F62 sat on a helix of the target, a bacterial polymerase nucleotidyl transferase domain-containing protein, and offered the binder an aromatic ring next to a second one, F63. The structures and outcomes that follow were all computed, and none was measured in an assay.

Target: MGTKHQIFPTKELLDQNRSEIREICRRYAVHSLRLFGSIALGKGHRDSDIDILVRFKRPVGFFHLVRLERELSKLLGVTVDLVTEKSLSPYIRTQVMASSRVLYESA

Starting minibinder: MNLQEQLVEKLQQFEKENGDDFDYSAPIEIMKDFFKENGVDIELLDKMSKYKKFRLLKRIVKAVLD

Computed backbone of the complex, before any changes:
């Protein structure tokens, strides 16, 4: 049995990259990132996405969001799925906010 | 140019002409109209939640940007 060489999407992975996540967030005008979904609940597995709710300091376009998502995914070596409150239905939005935890918040 | 590249070009032009769209409803509608124009069955797309449509659109854009 060989050792595993895959990057595992965990809270530890996020903590290990906190400084770089902050730097990226500043460049992309991020107000806050909130972790939700399976990783936030400690139920992640090898193929889990890291689900993150983003709020921006100002209105941004769709390509701005996609570039941020790509940079975070590249940094972490795992799939990041960014959503905004307005990209979610009102019902799902409420449930996401209730179960989420803060990953980054600007001062 | 393939269909995904054509869609991304349409989205880029929309953003240039209209500025930022904070709720992203317009990009999703552009995707739906584009698939309809190209003979894709949009009935399945219409059944998708807003969240699934948003994720699909992100996947398409990322594939083109690679």
């Amino acid at each position: 049995m060989g050792t595993k060489h895959q990057i595992f999407p965990t809270k530890e992975l996020l903590d290990q990259n906190r400084s770089e996540i902050r730097e990226i967030c500043r460049r992309y005008a991020v107000h806050s990132l909130r972790l939700f979904g399976s990783i936030a609940l400690g139920k992640g597995h090898r193929d889990s996405d890291i689900d993150i709710l983003v709020r921006f300091k100002r209105p941004v376009g769709f390509f701005h969001l996609v570039r941020l998502e790509r940079e975070l995914s590249k940094l972490l070596g795992v799939t990041v799925d960014l959503v905004t409150e307005k990209s979610l239905s009102p019902y799902i939005r409420t449930q996401v906010m209730a179960s989420s935890r803060v990953l980054y918040e600007s001062a | 140019m393939n269909l995904q590249e054509q869609l991304v070009e349409k989205l880029q032009q929309f953003e240039k002409e209209n500025g930022d769209d904070f709720d992203y409803s317009a990009p999703i509608e552009i995707m739906k109209d584009f698939f309809k124009e190209n003979g894709v069955d949009i009935e399945l797309l219409d059944k998708m939640s807003k969240y699934k449509k948003f994720r699909l659109l992100k996947r398409i854009v990322k594939a083109v940007l690679d």

The binder's first helix lay against target F63, and the following loop ran past P59 to G61. Its fourth helix covered target F62 and V66 and reached the acidic D49, E69 and D81.

## Round 1: K50L/L57I

In the binder's fourth helix, K50 hydrogen-bonded to the backbone of target K86, and L57 rested on F62. Replacing both was predicted to be neutral. L50 leaned on target S87 and I57 still met F62, so the hydrogen bond seemed dispensable.

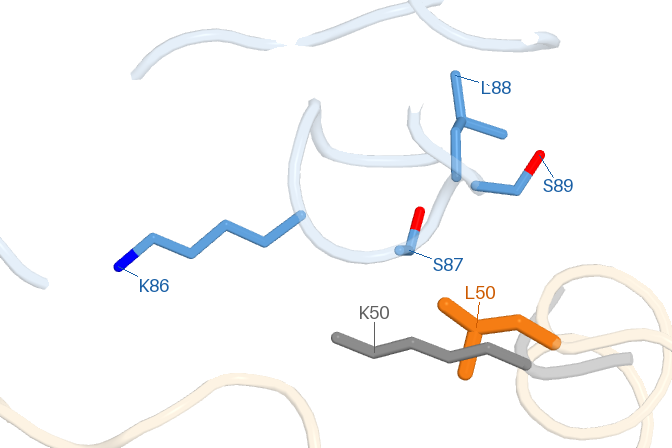
K50L near target K86 and S87, with the old side chain gray, the new one orange and target residues blue. Throughout, dashed lines are the polar contacts of just the one model drawn; only those that persist from model to model count as bonds in the text.

## Round 2: Q12N/F22L

Binder Q12, in the first helix, touched target F63, while the loop's F22 lay on P59. The variant scored level with the start. Both smaller side chains kept their partners, which probably explained the tie.

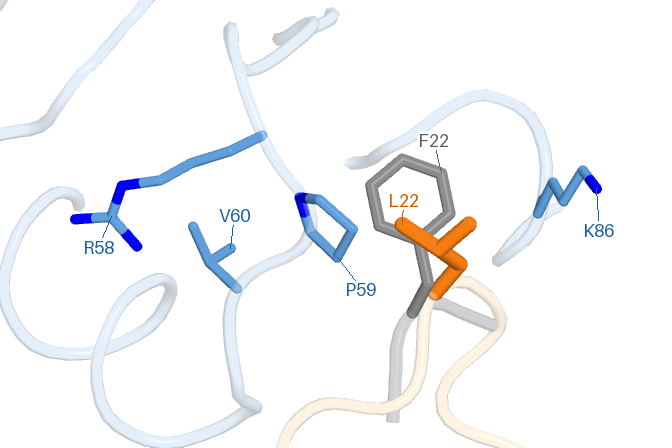
F22L beside target P59 and V60.

## Round 3: K50M/D66N

Binder K50 had its bond to target K86, and the terminal D66 only grazed R70. The ranking hardly moved. M50 found no lasting partner and N66 stayed peripheral, again suggesting that K50 contributed little.

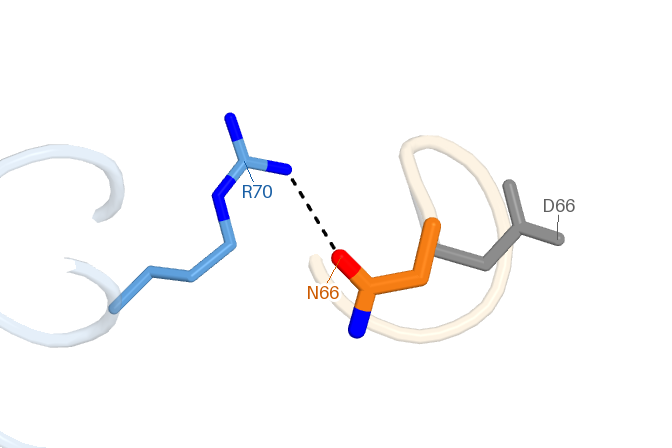
D66N near target R70.

## Round 4: E15F/D20N

Binder E15, in the first helix, lay on target G61 and F63 and hydrogen-bonded to the F62 backbone. In the loop, D20 touched V60 and bonded to the G61 backbone. This pair ranked far worse. F15 met both target phenylalanines but could not accept a hydrogen bond, N20 bonded backbone to backbone with V60, and binder L11 lost F63. A ring was probably a poor substitute for a polar group at the start of the target's helix, though neither replacement was tested alone.

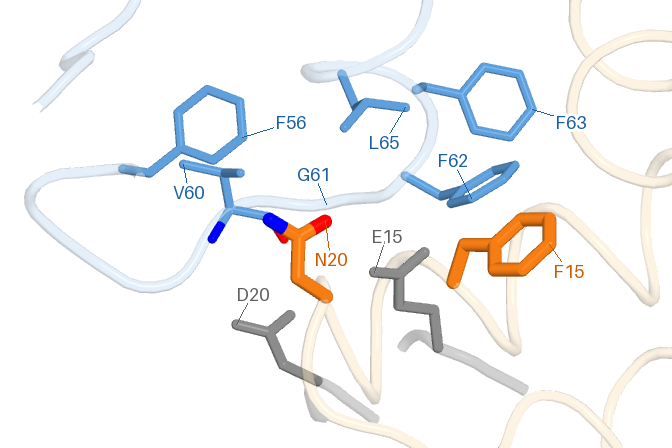
D20N and E15F around target V60 to F63, with the old binder laid onto the new pose.

## Round 5: D23S/F54M

The binder's loop residue D23 touched target K86, and F54, in the fourth helix, spanned F62, L65 and S87. The prediction was neutral. S23 lost its contact and M54 kept only F62, but binder Y24 reached target L65, perhaps compensating.

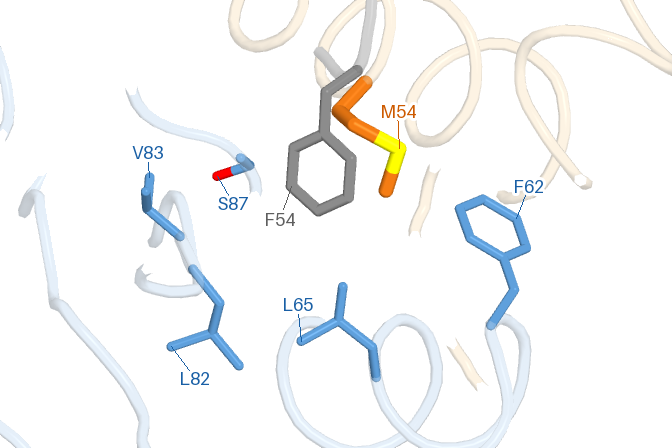
F54M among target F62, L65 and S87.

## Round 6: K50P/L65K

This round replaced the binder's K50, bonded to target K86, and its L65, which brushed R70 from the end of the fourth helix. It ranked alongside the start. P50 skimmed target S87 and K65 skimmed R70, so both positions appeared marginal.

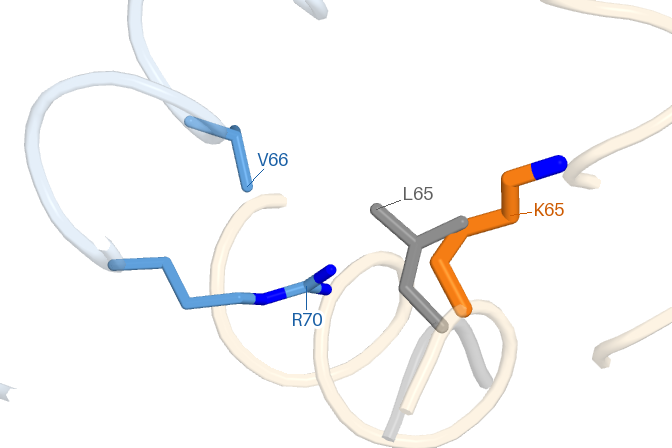
Binder L65K near target V66 and R70.

## Round 7: D20A/F22D

In the binder's loop, D20 held target V60 and G61, and F22 covered P59. The variant scored above the start and became the best design so far. A20 settled on target P59 and V60, while D22 formed a salt bridge with K86 and a backbone hydrogen bond with T84. The loop had plausibly found a better division of labor, with a methyl on the nonpolar patch and an acid by the lysine.

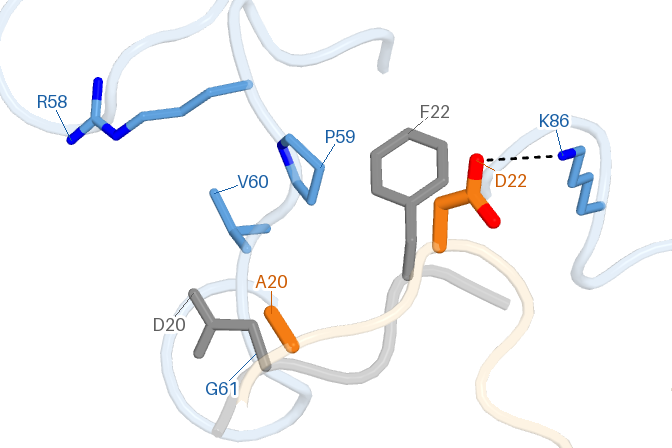
D20A and F22D with target P59, V60, G61 and K86.

## Round 8: E15N/D22F

Binder E15 bonded to the target's F62 backbone, and D22 paired with K86 and T84. The change was predicted to be deleterious. The shorter N15 touched only F63, and F22 had no stable partner. Either lost polar anchor could have been responsible.

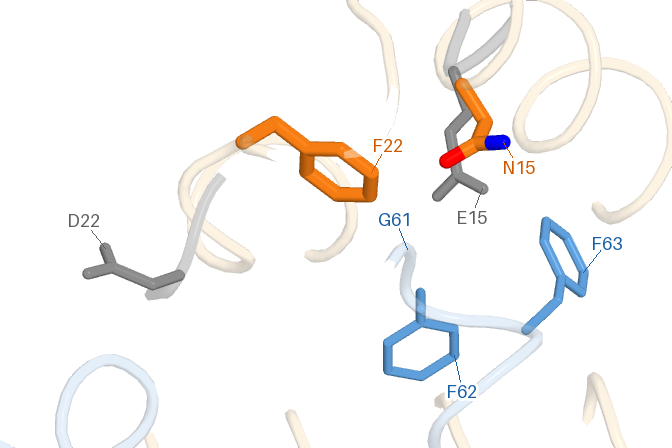
D22F and E15N with target G61, F62 and F63, the old binder laid onto the new pose.

## Round 9: F54L/V61T

In the binder's fourth helix, F54 touched target F62, L65, V83 and S87, and V61 sat among F62, F63 and V66. The pair ranked better and was carried forward. L54 kept only F62, T61 kept valine's partners, and binder Y24 gained target L65. Similar shifts had accompanied the neutral F54M variant, so the contacts did not explain the gain.

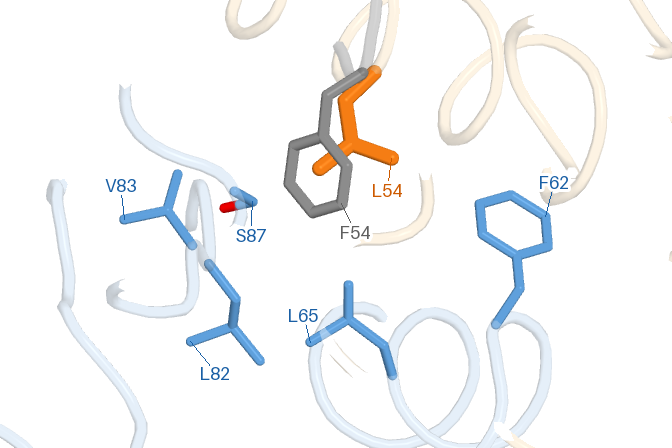
F54L among target F62, L65 and S87.

## Round 10: Q12A/L65A

Binder Q12 lay on target F63, and binder L65 grazed F63 and R70. Trimming both left the ranking about the same. A12 still reached F63 and A65 still brushed R70, so neither long side chain seemed necessary.

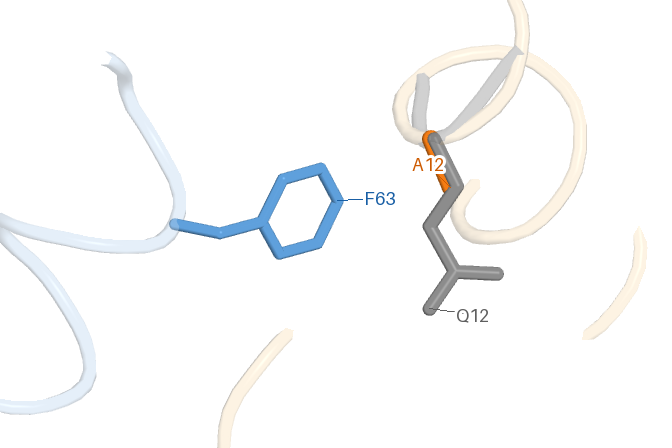
Q12A against target F63.

## Round 11: E15Q/R55L

Binder E15 bonded to the target's F62 backbone, and R55, in the fourth helix, formed a salt bridge with D81. The variant scored below the best design so far. Q15 bonded to the backbones of both F62 and F63, whereas L55 scarcely reached D81. Leucine offered that acid no polar partner, a possible cause, but glutamate's charge may also have mattered, since the amino end of a helix favors an anion.

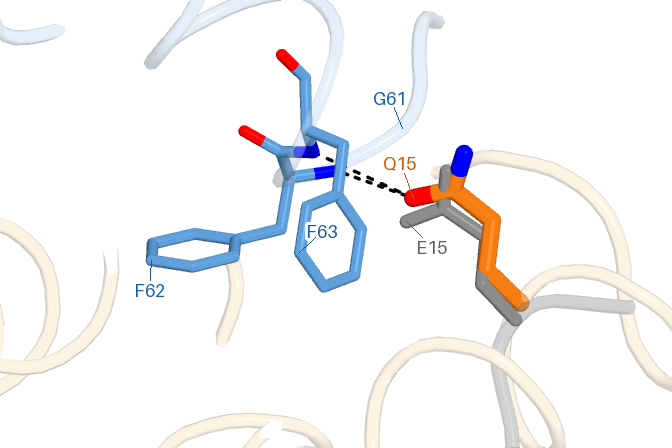
E15Q by target G61, F62 and F63.

## Round 12: V8L/T61Y

Binder V8, in the first helix, touched target F63, and T61 nestled against F62, F63 and V66. Enlarging both ranked worse. Those contacts survived, and Y61 even added a hydrogen bond to target R67. Crowding around F63 was conceivable, but the contacts gave no clear explanation.

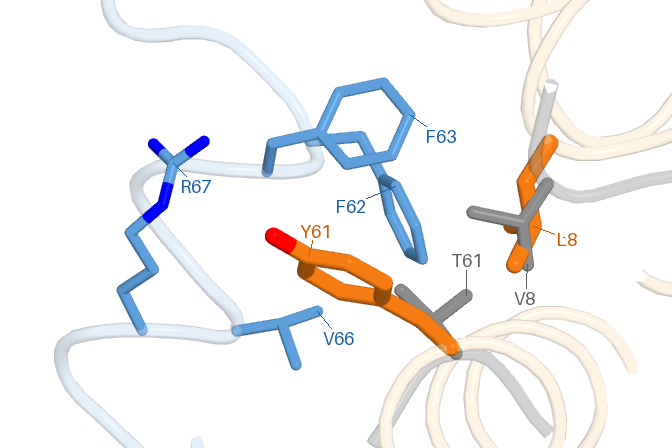
T61Y and V8L with target F62, F63, V66 and R67.

## Round 13: Y51A/K62I

In the binder's fourth helix, Y51 hydrogen-bonded to target D81 and touched V83, while K62 lay over V66 and R70 and paired with E69. The replacements were predicted to be beneficial, and both were kept. A51 only brushed target S87 and L88, and binder R55 lost its bridge to D81, but I62 fitted against V66, E69 and R70. Isoleucine may have suited that surface by covering nonpolar atoms without putting a positive charge beside R70, although its effect was not isolated.

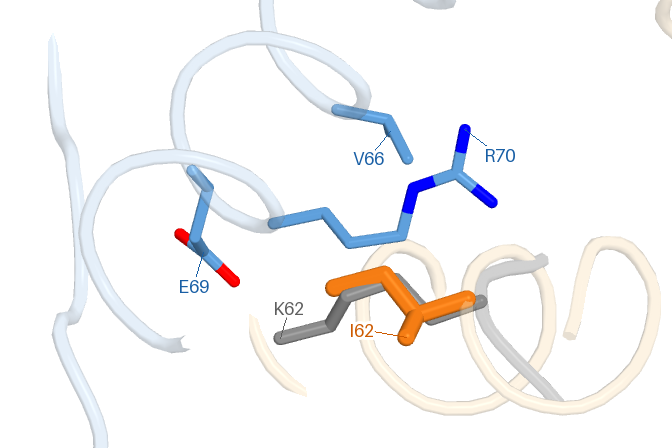
K62I against target V66, E69 and R70.

## Round 14: K50E/R55T

Binder K50 now rested on target S87, and R55 bridged to D49 while touching D81. The variant scored level with the best design so far. E50 barely reached S87, and T55 hydrogen-bonded to D81, suggesting that an uncharged polar group could stand in for arginine.

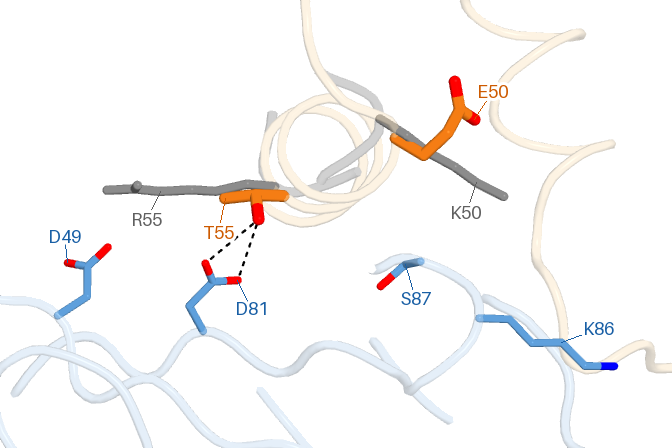
R55T and K50E with target D49, D81, K86 and S87.

## Round 15: D21E/L57F

The binder's loop residue D21 grazed target V60, and L57 lay on F62. This variant scored far below the best design so far. E21 remained peripheral, F57 hardly touched F62, and binder E15 lost its hold on F63. Since isoleucine had been tolerated at 57, the ring may have been too bulky there, though D21E could not be excluded.

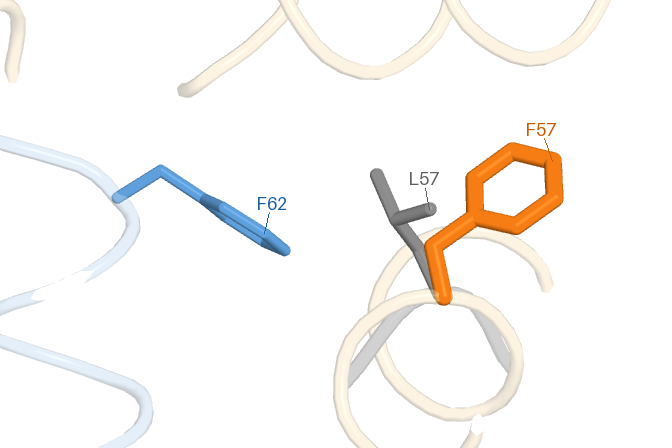
L57F beside target F62.

## Round 16: A20I/A51W

Binder A20 sat on target P59 and V60, and A51 skimmed S87 and L88. The larger residues were predicted to be neutral. I20 added target G61, and W51 reached F36, V83 and L88 and hydrogen-bonded to D81. Binder E15 meanwhile lost contacts with G61 and F63, perhaps offsetting these gains.

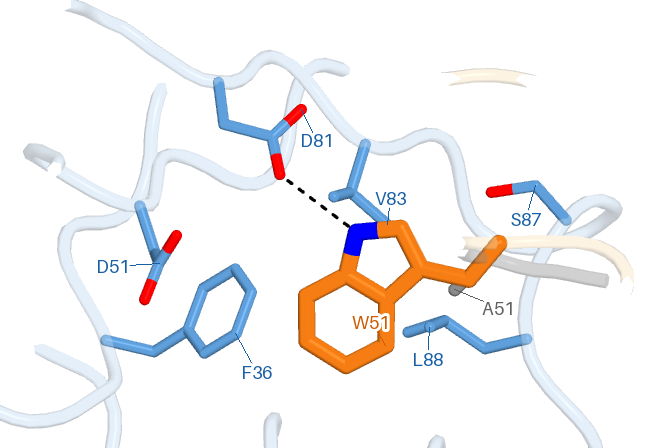
A51W among target F36, D81, V83 and L88.

## Round 17: A51S/R55Q

Binder A51 brushed target S87 and L88, and R55 paired with D49. The ranking was essentially unchanged. S51 stayed at the margin and Q55 hydrogen-bonded to D49, so a polar contact again seemed sufficient.

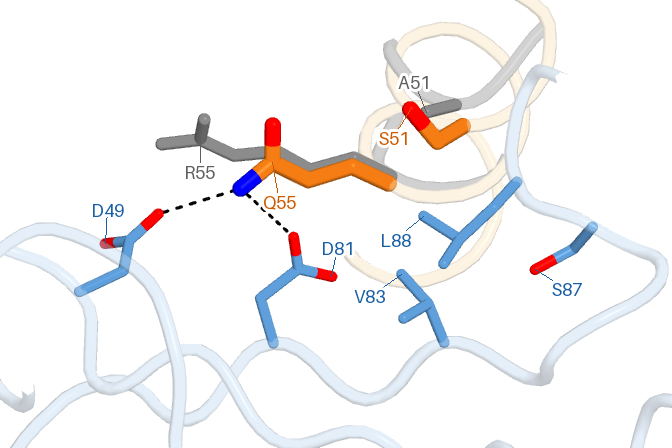
R55Q and A51S with target D49, D81, S87 and L88.

## What the predictions favored

The best design overall came from round 13 and carried D20A/F22D/Y51A/F54L/V61T/K62I. It ranked far better than the start, with a confidently predicted interface.

Final design: MNLQEQLVEKLQQFEKENGADDDYSAPIEIMKDFFKENGVDIELLDKMSKAKKLRLLKRITIAVLD

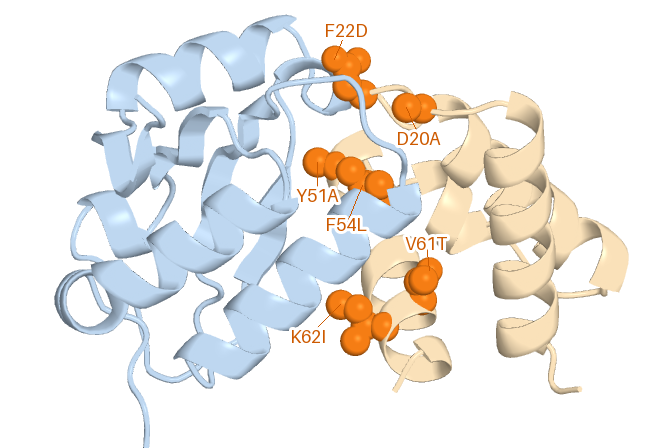
The whole final complex, with the target pale blue, the binder pale orange and side chains that differ from the start as orange spheres.

The predictions favored modest, mostly aliphatic side chains around target F62, F63 and V66, supplied by binder V8, L11, L54, L57, T61 and I62. Binder Y24 also lay on F62, and K58 bridged target E69 and D81. Like L11, these two were never replaced, so their importance was inferred from contacts alone.

Around this core, the favored design placed binder E15 at the backbone of target F62 and F63, a nonpolar residue at 20 over P59 and V60, an acid at 22 beside K86, and a polar residue at 55 facing D49 and D81. Binder positions 12, 50, 51 and 65 tolerated variety.

The changes to avoid, though each was tested only in a pair, were replacing binder E15, giving up D22, putting leucine at 55, and introducing aromatic rings at 57 or 61. Extra contacts did not by themselves bring a better prediction.